# A minibinder at the strand edge of a HicB family antitoxin

The surface covered by this binder comprised an exposed β-strand, a neighbouring helix and nearby loops, with hydrophobic side chains set among acidic ones. It belonged to a type II toxin-antitoxin system HicB family antitoxin from an unclassified Castellaniella.

Target sequence: MSNVLEYKGYLGTVEFSVEDNCLCGKVEFINDLILFEGTSIKEIQQAFRDAIDHYLQSCAARQVPPEHPFKGSFNVRVGRDLHQKAAYEARRRGVALNELIIQALKNEMRASG

Starting binder, 71 residues: GLPPVPIIFNFRGPDGERKFADVILEPKNRELSPEELYRKGMRLRRRIKRGELSPKVTIIDDDEEEEDDDQ

Predicted starting complex, target first:
């Protein structure tokens, strides 16, 4: 797994920025924006960890729950036609709609591998 | 209104010390896409590093201000 940092369940990516003359990092898969930077691998790894700790402290001080990636659930809006087709297919297979969707995602992730 | 967006920067200041900036971006007209937020965040970081903005600041994101930033 290249270029992905992990700390306390958060993921960060790092890019080299000529314009900013740094390794520039960003926390991924959340809507809040957390940026960090460093001039060495060791520095940017530490900067990532420090940024996450600071984010958590900031959220606590503002009395808001911090955002976390990959909670295992998410909302999608699939439109009426697809919803109807999926509901009929789930009934035909004898499974819940949720299980049909999980299997479809598993299939897609296997194809992407 | 639109929900405020916290932005956190961990950066090295001009004195060489590791610093944090805590910015609250308040979108006024519309929600920002992840790409738009990233671009605005990078611009804000540069301004803070140059000393043009306080590292603790709330910014009202008005599209007119962004459109008037003519390079």
């Amino acid at each position: 797994m290249s270029n992905v940092l992990e700390y306390k369940g958060y993921l960060g990516t790092v890019e080299f920025s000529v314009e900013d003359n740094c390794l520039c990092g960003k926390v991924e898969f959340i809507n809040d924006l957390i940026l960090f930077e460093g001039t060495s691998i060791k520095e940017i790894q530490q900067a990532f960890r420090d940024a996450i700790d600071h984010y958590l402290q900031s959220c606590a001080a503002r009395q808001v729950p911090p955002e976390h990636p990959f909670k295992g659930s998410f909302n999608v809006r699939v439109g009426r036609d697809l919803h109807q087709k999926a509901a009929y297919e789930a009934r035909r297979r004898g499974v819940a709609l949720n299980e049909l969707i999980i299997q479809a995602l598993k299939n897609e992730m296997r194809a992407s591998g | 209104g639109l929900p405020p967006v916290p932005i956190i920067f961990n950066f090295r200041g001009p004195d060489g010390e590791r610093k944090f900036a805590d910015v609250i971006l308040e979108p006024k007209n519309r929600e920002l896409s992840p790409e738009e937020l990233y671009r605005k965040g990078m611009r804000l970081r540069r301004r803070i590093k140059r000393g043009e903005l306080s590292p603790k600041v709330t910014i009202i994101d008005d599209d007119e201000e962004e459109e008037d930033d003519d390079q």

The binder's first strand paired with the target's Leu33 to Glu37. Its second strand reached the target helix, while its own helix offered basic residues to the target's Glu19, Asp20 and Glu37. All structures and binding outcomes here were computed predictions, with none measured experimentally.

Each mutant of the binder was compared with the parent sequence, the best design up to that point.

## Arg18→Lys, Asp22→Ser and Leu37→Phe

This mutant was predicted to bind worse. In the parent sequence, Arg18 formed a salt bridge with target Glu43, Asp22 hydrogen-bonded to target His54, and Leu37 rested on target Leu33. The mutant could not be placed reliably, leaving the cause open.

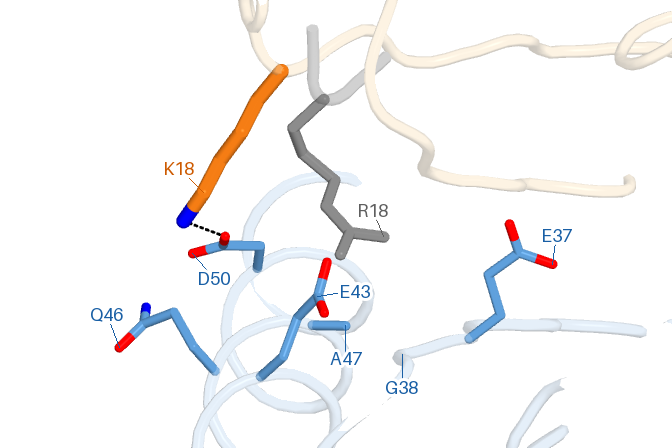
Arg18→Lys near target Glu37 and Glu43, with the old side chain gray, the new one orange and target residues blue. Each close-up shows one of several predicted models, with close polar atoms joined by dashes; the description keeps to bonds found in a majority of the models.

## Met42→Gln, Arg46→Leu and Lys49→Asn

These three helix mutations gave a poorer predicted binder. Met42 had made little contact, but Arg46 had paired with target Glu19 and Asp20, and Lys49 with target Glu37. Removing two positive charges opposite acidic residues was a plausible cause, although no dependable model of the complex emerged.

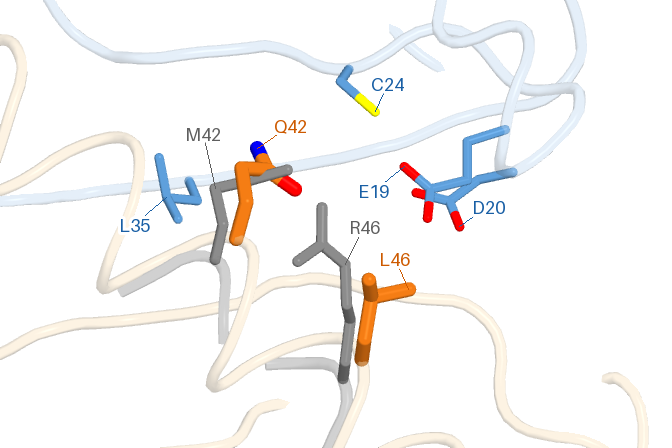
Met42→Gln and Arg46→Leu with target Glu19, Asp20, Cys24 and Leu35.

## Phe9→Lys

With Phe9→Lys alone, the binder was predicted to bind far worse. The ring on the first strand had lain against target Leu35. Lysine's position was uncertain, but a charged group probably suited that hydrophobic partner badly.

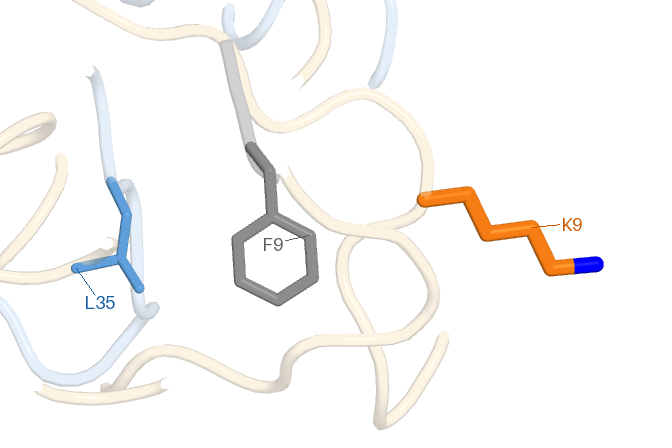
Phe9→Lys, overlaid on the parent sequence's pose, beside target Leu35.

## Phe11→His and Arg18→Phe

The pair was predicted to bind about as well as the parent sequence and was not kept. On the first strand, His11 only grazed target Glu37, where phenylalanine had packed. On the second, Phe18 lay against target Glu37 and Glu43, replacing arginine's hydrogen bond and salt bridge. The new packing may have offset those losses.

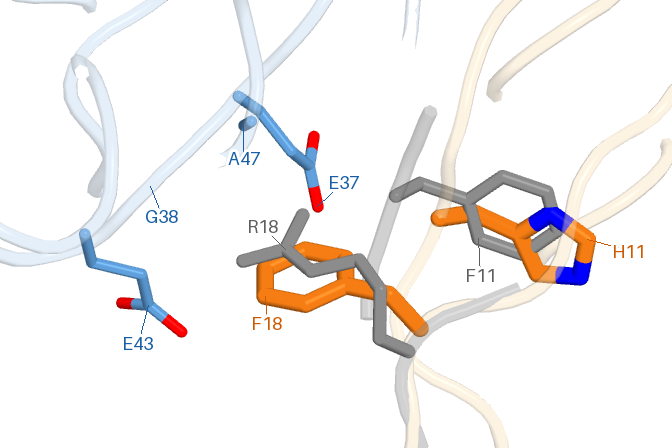
Arg18→Phe and Phe11→His near target Glu37 and Glu43.

## Leu37→Ala

Leu37→Ala left predicted binding essentially unchanged and was not retained. The shortened helix side chain scarcely reached target Leu33, suggesting that leucine's contact there had contributed little.

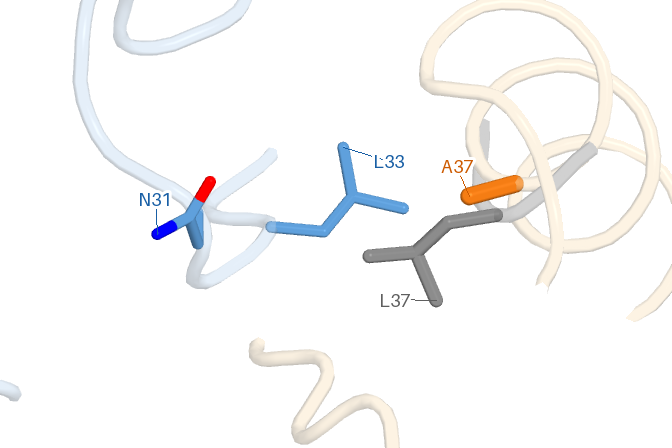
Leu37→Ala beside target Asn31 and Leu33.

## Phe9→Asp, Phe11→Leu and Arg18→Asn

This combination was a far poorer predicted binder. No trustworthy pose showed what became of the earlier contacts with target Leu35, Glu37 and Glu43. Position 9 had again received a charge, consistent with a need for a nonpolar residue, though the other mutations could have contributed.

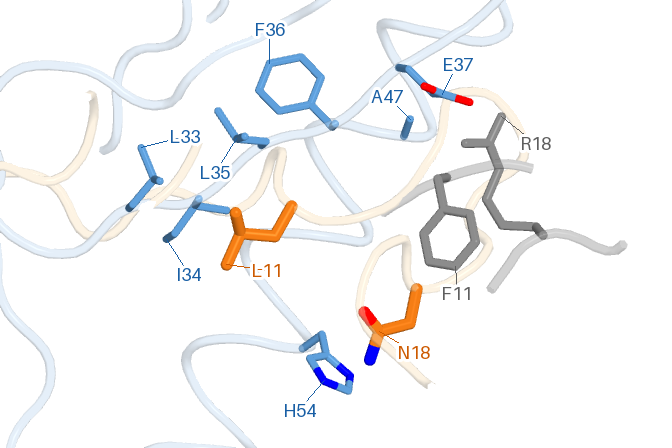
Arg18→Asn and Phe11→Leu, overlaid on the parent sequence's pose, with target Leu33 to Glu37, Ala47 and His54.

## Phe11→Tyr, Arg45→Ser and Lys49→Leu

The mutant was predicted to bind about equally well, so the parent sequence stayed. Tyr11 preserved the packing against target Glu37, while the helix lost Arg45's salt bridges to target Asp20 and Glu37 and Lys49's to Glu37. Binder Met42 settled onto target Cys24 and Leu35, perhaps compensating.

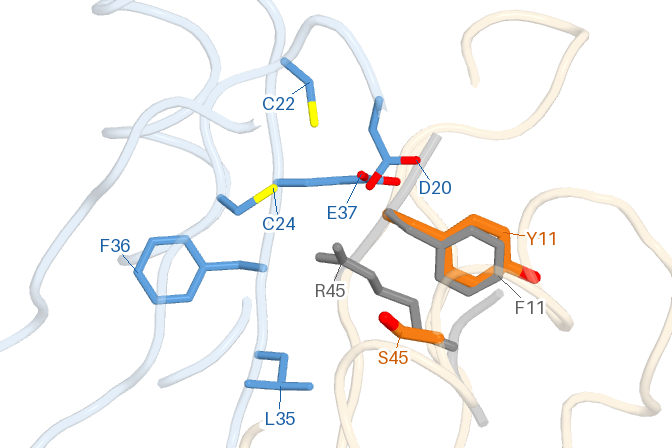
Arg45→Ser and Phe11→Tyr near target Asp20, Leu35 and Glu37.

## Pro6→Lys

Pro6→Lys was predicted to bind better and was carried forward. Like proline, this first-strand lysine touched target Asp32 and paired with the backbone of target Leu33. It added hydrogen bonds to target Asp32 and Ser58 and lay along target Tyr55 and Cys59. Its long side chain and free backbone NH, both absent in proline, probably outweighed the nearby positive charge of target Arg62.

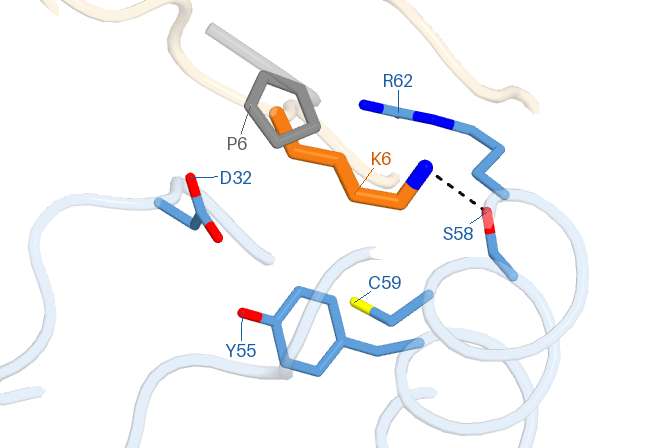
Pro6→Lys among target Asp32, Tyr55, Ser58, Cys59 and Arg62.

## Phe9→Leu, Phe11→Met and Ile24→Thr

Together these made a better predicted binder, which became the parent sequence. Leu9 and Met11 maintained the packing on target Leu35 and Glu37, so neither contact required a ring. Thr24, on the second strand, gave up isoleucine's contact with target Arg62. Binder Phe20 regained target Ala51, but Lys6 left target Tyr55 and Cys59. These shifts did not clearly explain the gain.

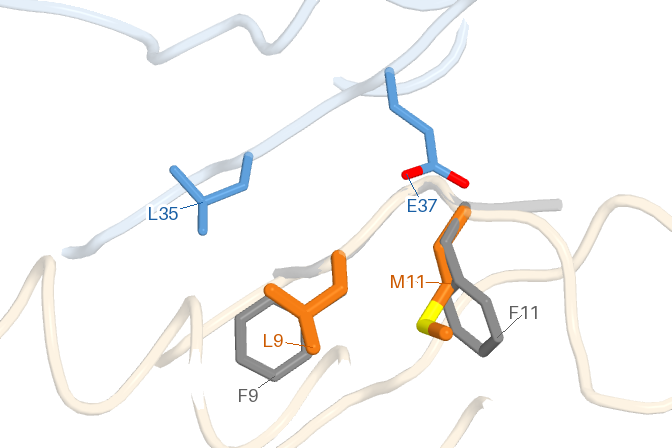
Phe9→Leu and Phe11→Met against target Leu35 and Glu37.

## Leu9→Phe, Arg18→Asn and Phe20→Leu

This mutant was predicted to bind far worse. Phe9 still met target Leu35, but Asn18 lost arginine's links to target Glu37 and Glu43. Leu20 reached only target His54, whereas the ring had also covered Asp50 and Ala51. The second strand's reduced contact was a likely cause, though no mutation was isolated.

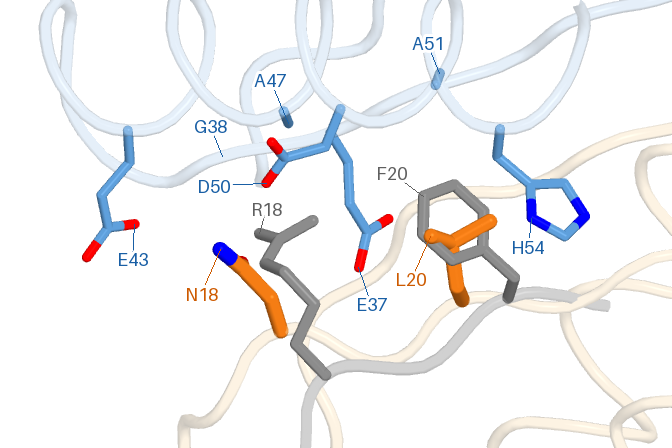
Arg18→Asn and Phe20→Leu near target Glu37, Glu43, Asp50, Ala51 and His54.

## Ile8→Tyr, Met11→Arg and Leu37→Ile

A far poorer predicted binder resulted from these mutations. Arg11 and Ile37 kept their predecessors' partners. Tyr8 preserved the strand pairing but lost isoleucine's contact with target His54, reaching target Asp32 and Arg62 instead. The larger ring may have fitted poorly between the target's strand and helix.

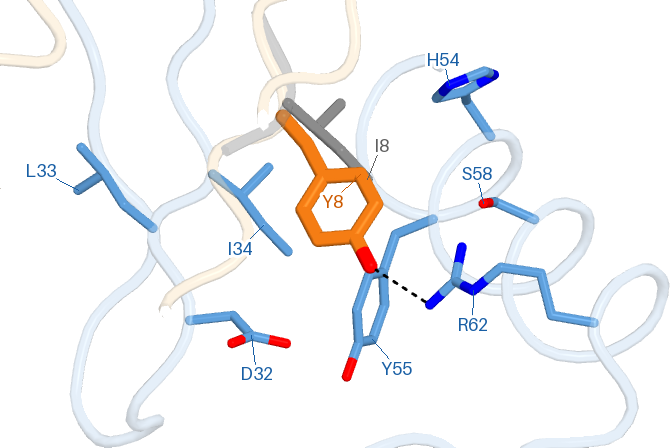
Ile8→Tyr among target Asp32, Ile34, His54, Tyr55 and Arg62.

## Leu9→Phe and Asn10→Leu

The double mutant was predicted to bind worse. Phe9 remained on target Leu35. Leu10 gave up asparagine's hydrogen bond to the backbone of target Ala47 and packed more widely on the target helix. Binder Arg18 meanwhile switched from target Glu43 to Asp50. More packing did not ensure a better prediction, possibly because it displaced a neighbour.

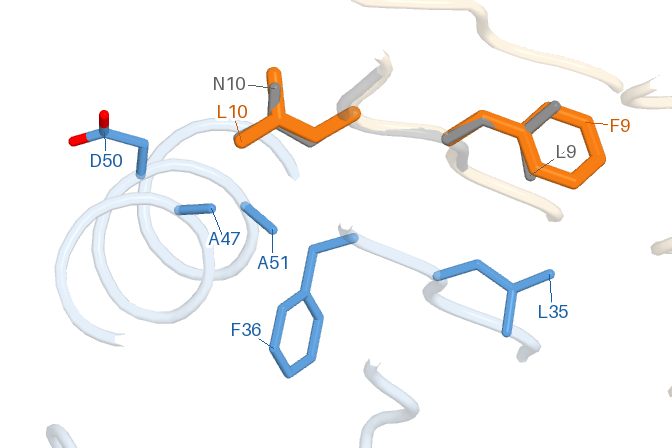
Asn10→Leu and Leu9→Phe with target Leu35, Phe36, Ala47, Asp50 and Ala51.

## Asn10→Ala, Glu26→Arg and Val57→Gly

This mutant was predicted to bind better, and all three mutations were adopted. Ala10 also lacked the hydrogen bond to target Ala47, but kept the strand pairing and nestled against target Phe36 and Ala51. Binder Lys6 recovered target Tyr55 and Cys59. Positions 26 and 57 made no lasting target contact before or after. A small residue may have suited position 10, though its share was unknown.

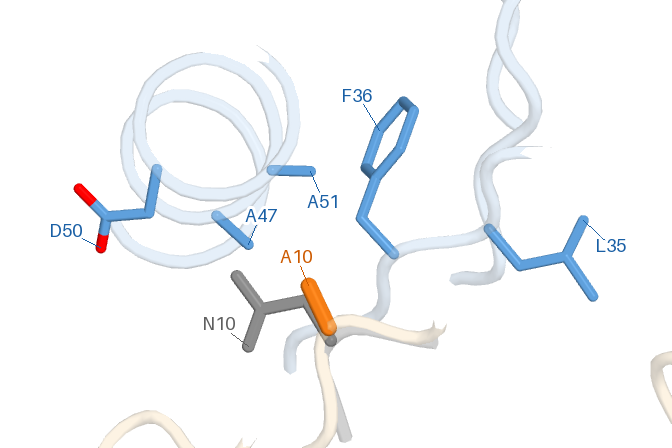
Asn10→Ala near target Phe36, Ala47 and Ala51.

## Phe20→Leu

On its own, Phe20→Leu gave a poorer predicted binder. Leucine held target His54 but lost Asp50, and binder Lys6 slipped from target Ser58 and Cys59. The broad, flat ring apparently covered this helix face more effectively.

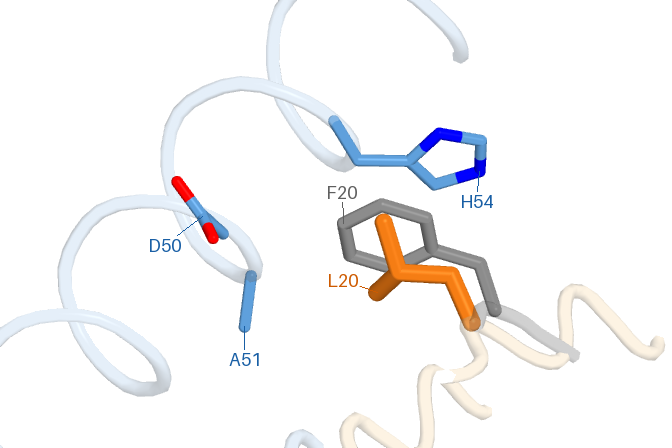
Phe20→Leu facing target Asp50, Ala51 and His54.

## Gly13→Met and Val23→Ile

These two strand mutations were predicted to bind better and entered the parent sequence. Neither position touched the target consistently, before or after, so the contacts offered no explanation. An effect on the binder's own fold was possible.

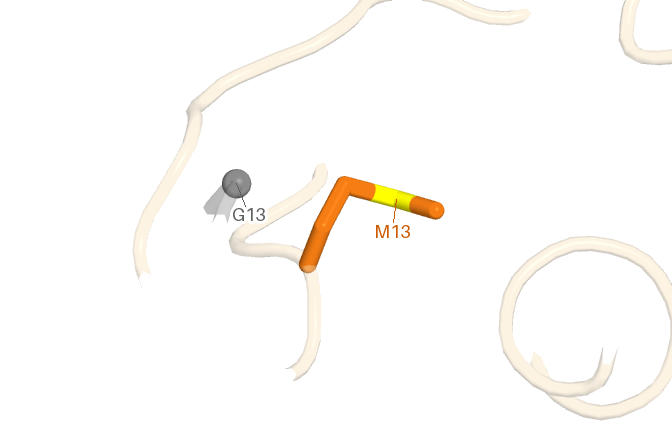
Gly13→Met, with no target residue close enough to draw.

## Leu44→Ile

The Leu44→Ile mutant was predicted to bind much as before and was set aside. Neither of these similar hydrophobic residues engaged the target steadily from this helix position.

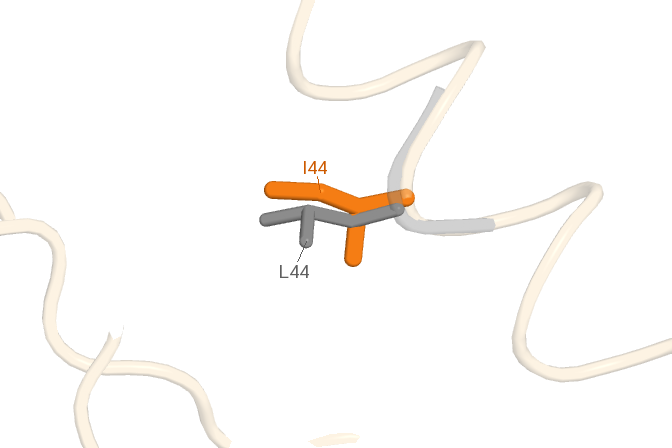
Leu44→Ile, with no target residue nearby.

## Ile7→Phe, Ala10→Asp and Arg45→Ile

With these mutations the binder was predicted to bind worse. Phe7 stayed on target Leu33. Asp10 lost target Ala51 and put a charge beside target Phe36, while Ile45 traded the salt bridges with target Asp20 and Glu37 for contact with Leu35. Any of the three could have been responsible.

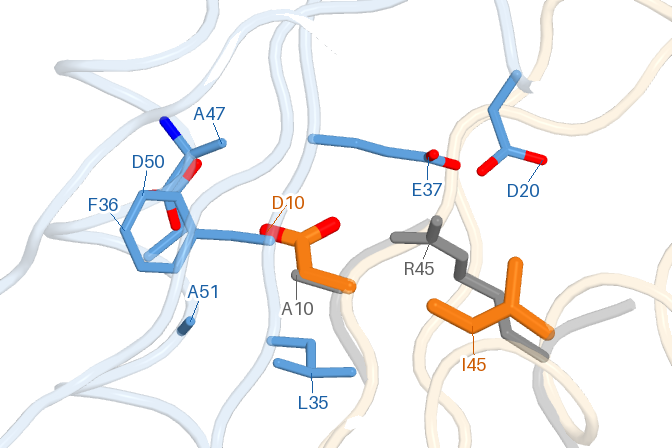
Ala10→Asp and Arg45→Ile with target Asp20, Leu35, Phe36, Glu37 and Ala51.

## Arg45→His

Arg45→His was a poorer predicted binder. Shorter and mostly uncharged, histidine made a hydrogen bond to target Glu37 in place of salt bridges to both Asp20 and Glu37. That loss probably mattered here, although serine had been tolerated earlier alongside other mutations and new packing.

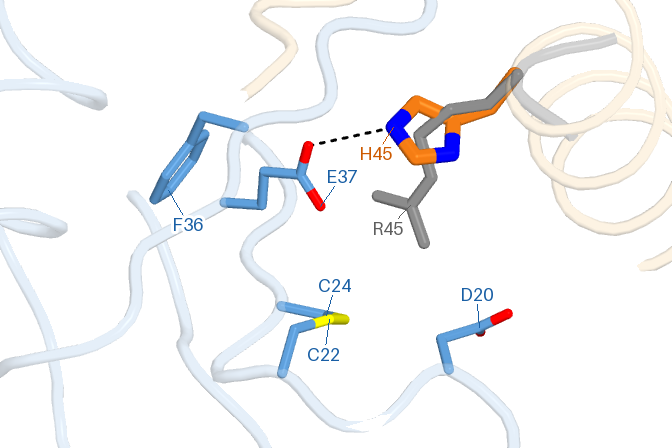
Arg45→His near target Asp20 and Glu37.

## What the predictions favored

The best design came from the Gly13→Met and Val23→Ile mutant. It was predicted to bind far better than the start, with a confidently modelled interface.

Final sequence: GLPPVKIILAMRMPDGERKFADITLRPKNRELSPEELYRKGMRLRRRIKRGELSPKGTIIDDDEEEEDDDQ

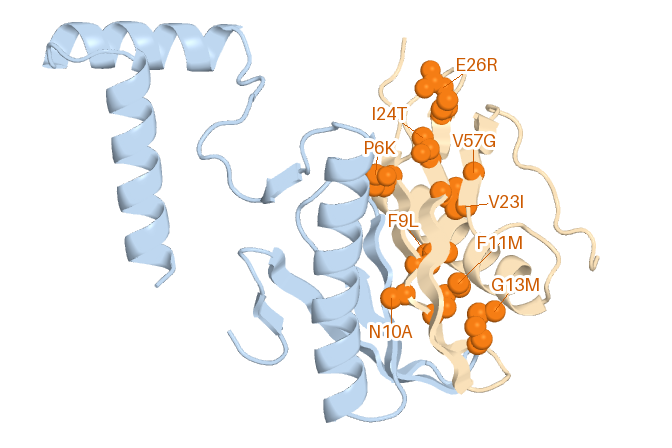
The final complex, with the target pale blue, the binder pale orange and side chains changed from the start as orange spheres.

The predictions favored a binder strand paired with target Leu33 to Glu37. Along it they preferred lysine to proline at position 6 and a nonpolar residue at 9, against target Leu35. Isoleucine at 8 and alanine at 10 also belonged to the best design, though neither was tested alone. Beyond that strand, they favored phenylalanine at 20 against the target helix and arginine at 45 facing target Asp20 and Glu37. Binder Arg12, Arg18, Arg46 and Lys49 supplied further salt bridges, while positions 11, 37 and 44 tolerated substitution.

The clearest things to avoid were a charge at binder position 9, leucine at 20 and histidine at 45. Evidence from combined mutations also argued, less firmly, against tyrosine at 8, leucine or aspartate at 10, and stripping positive charge from both 46 and 49.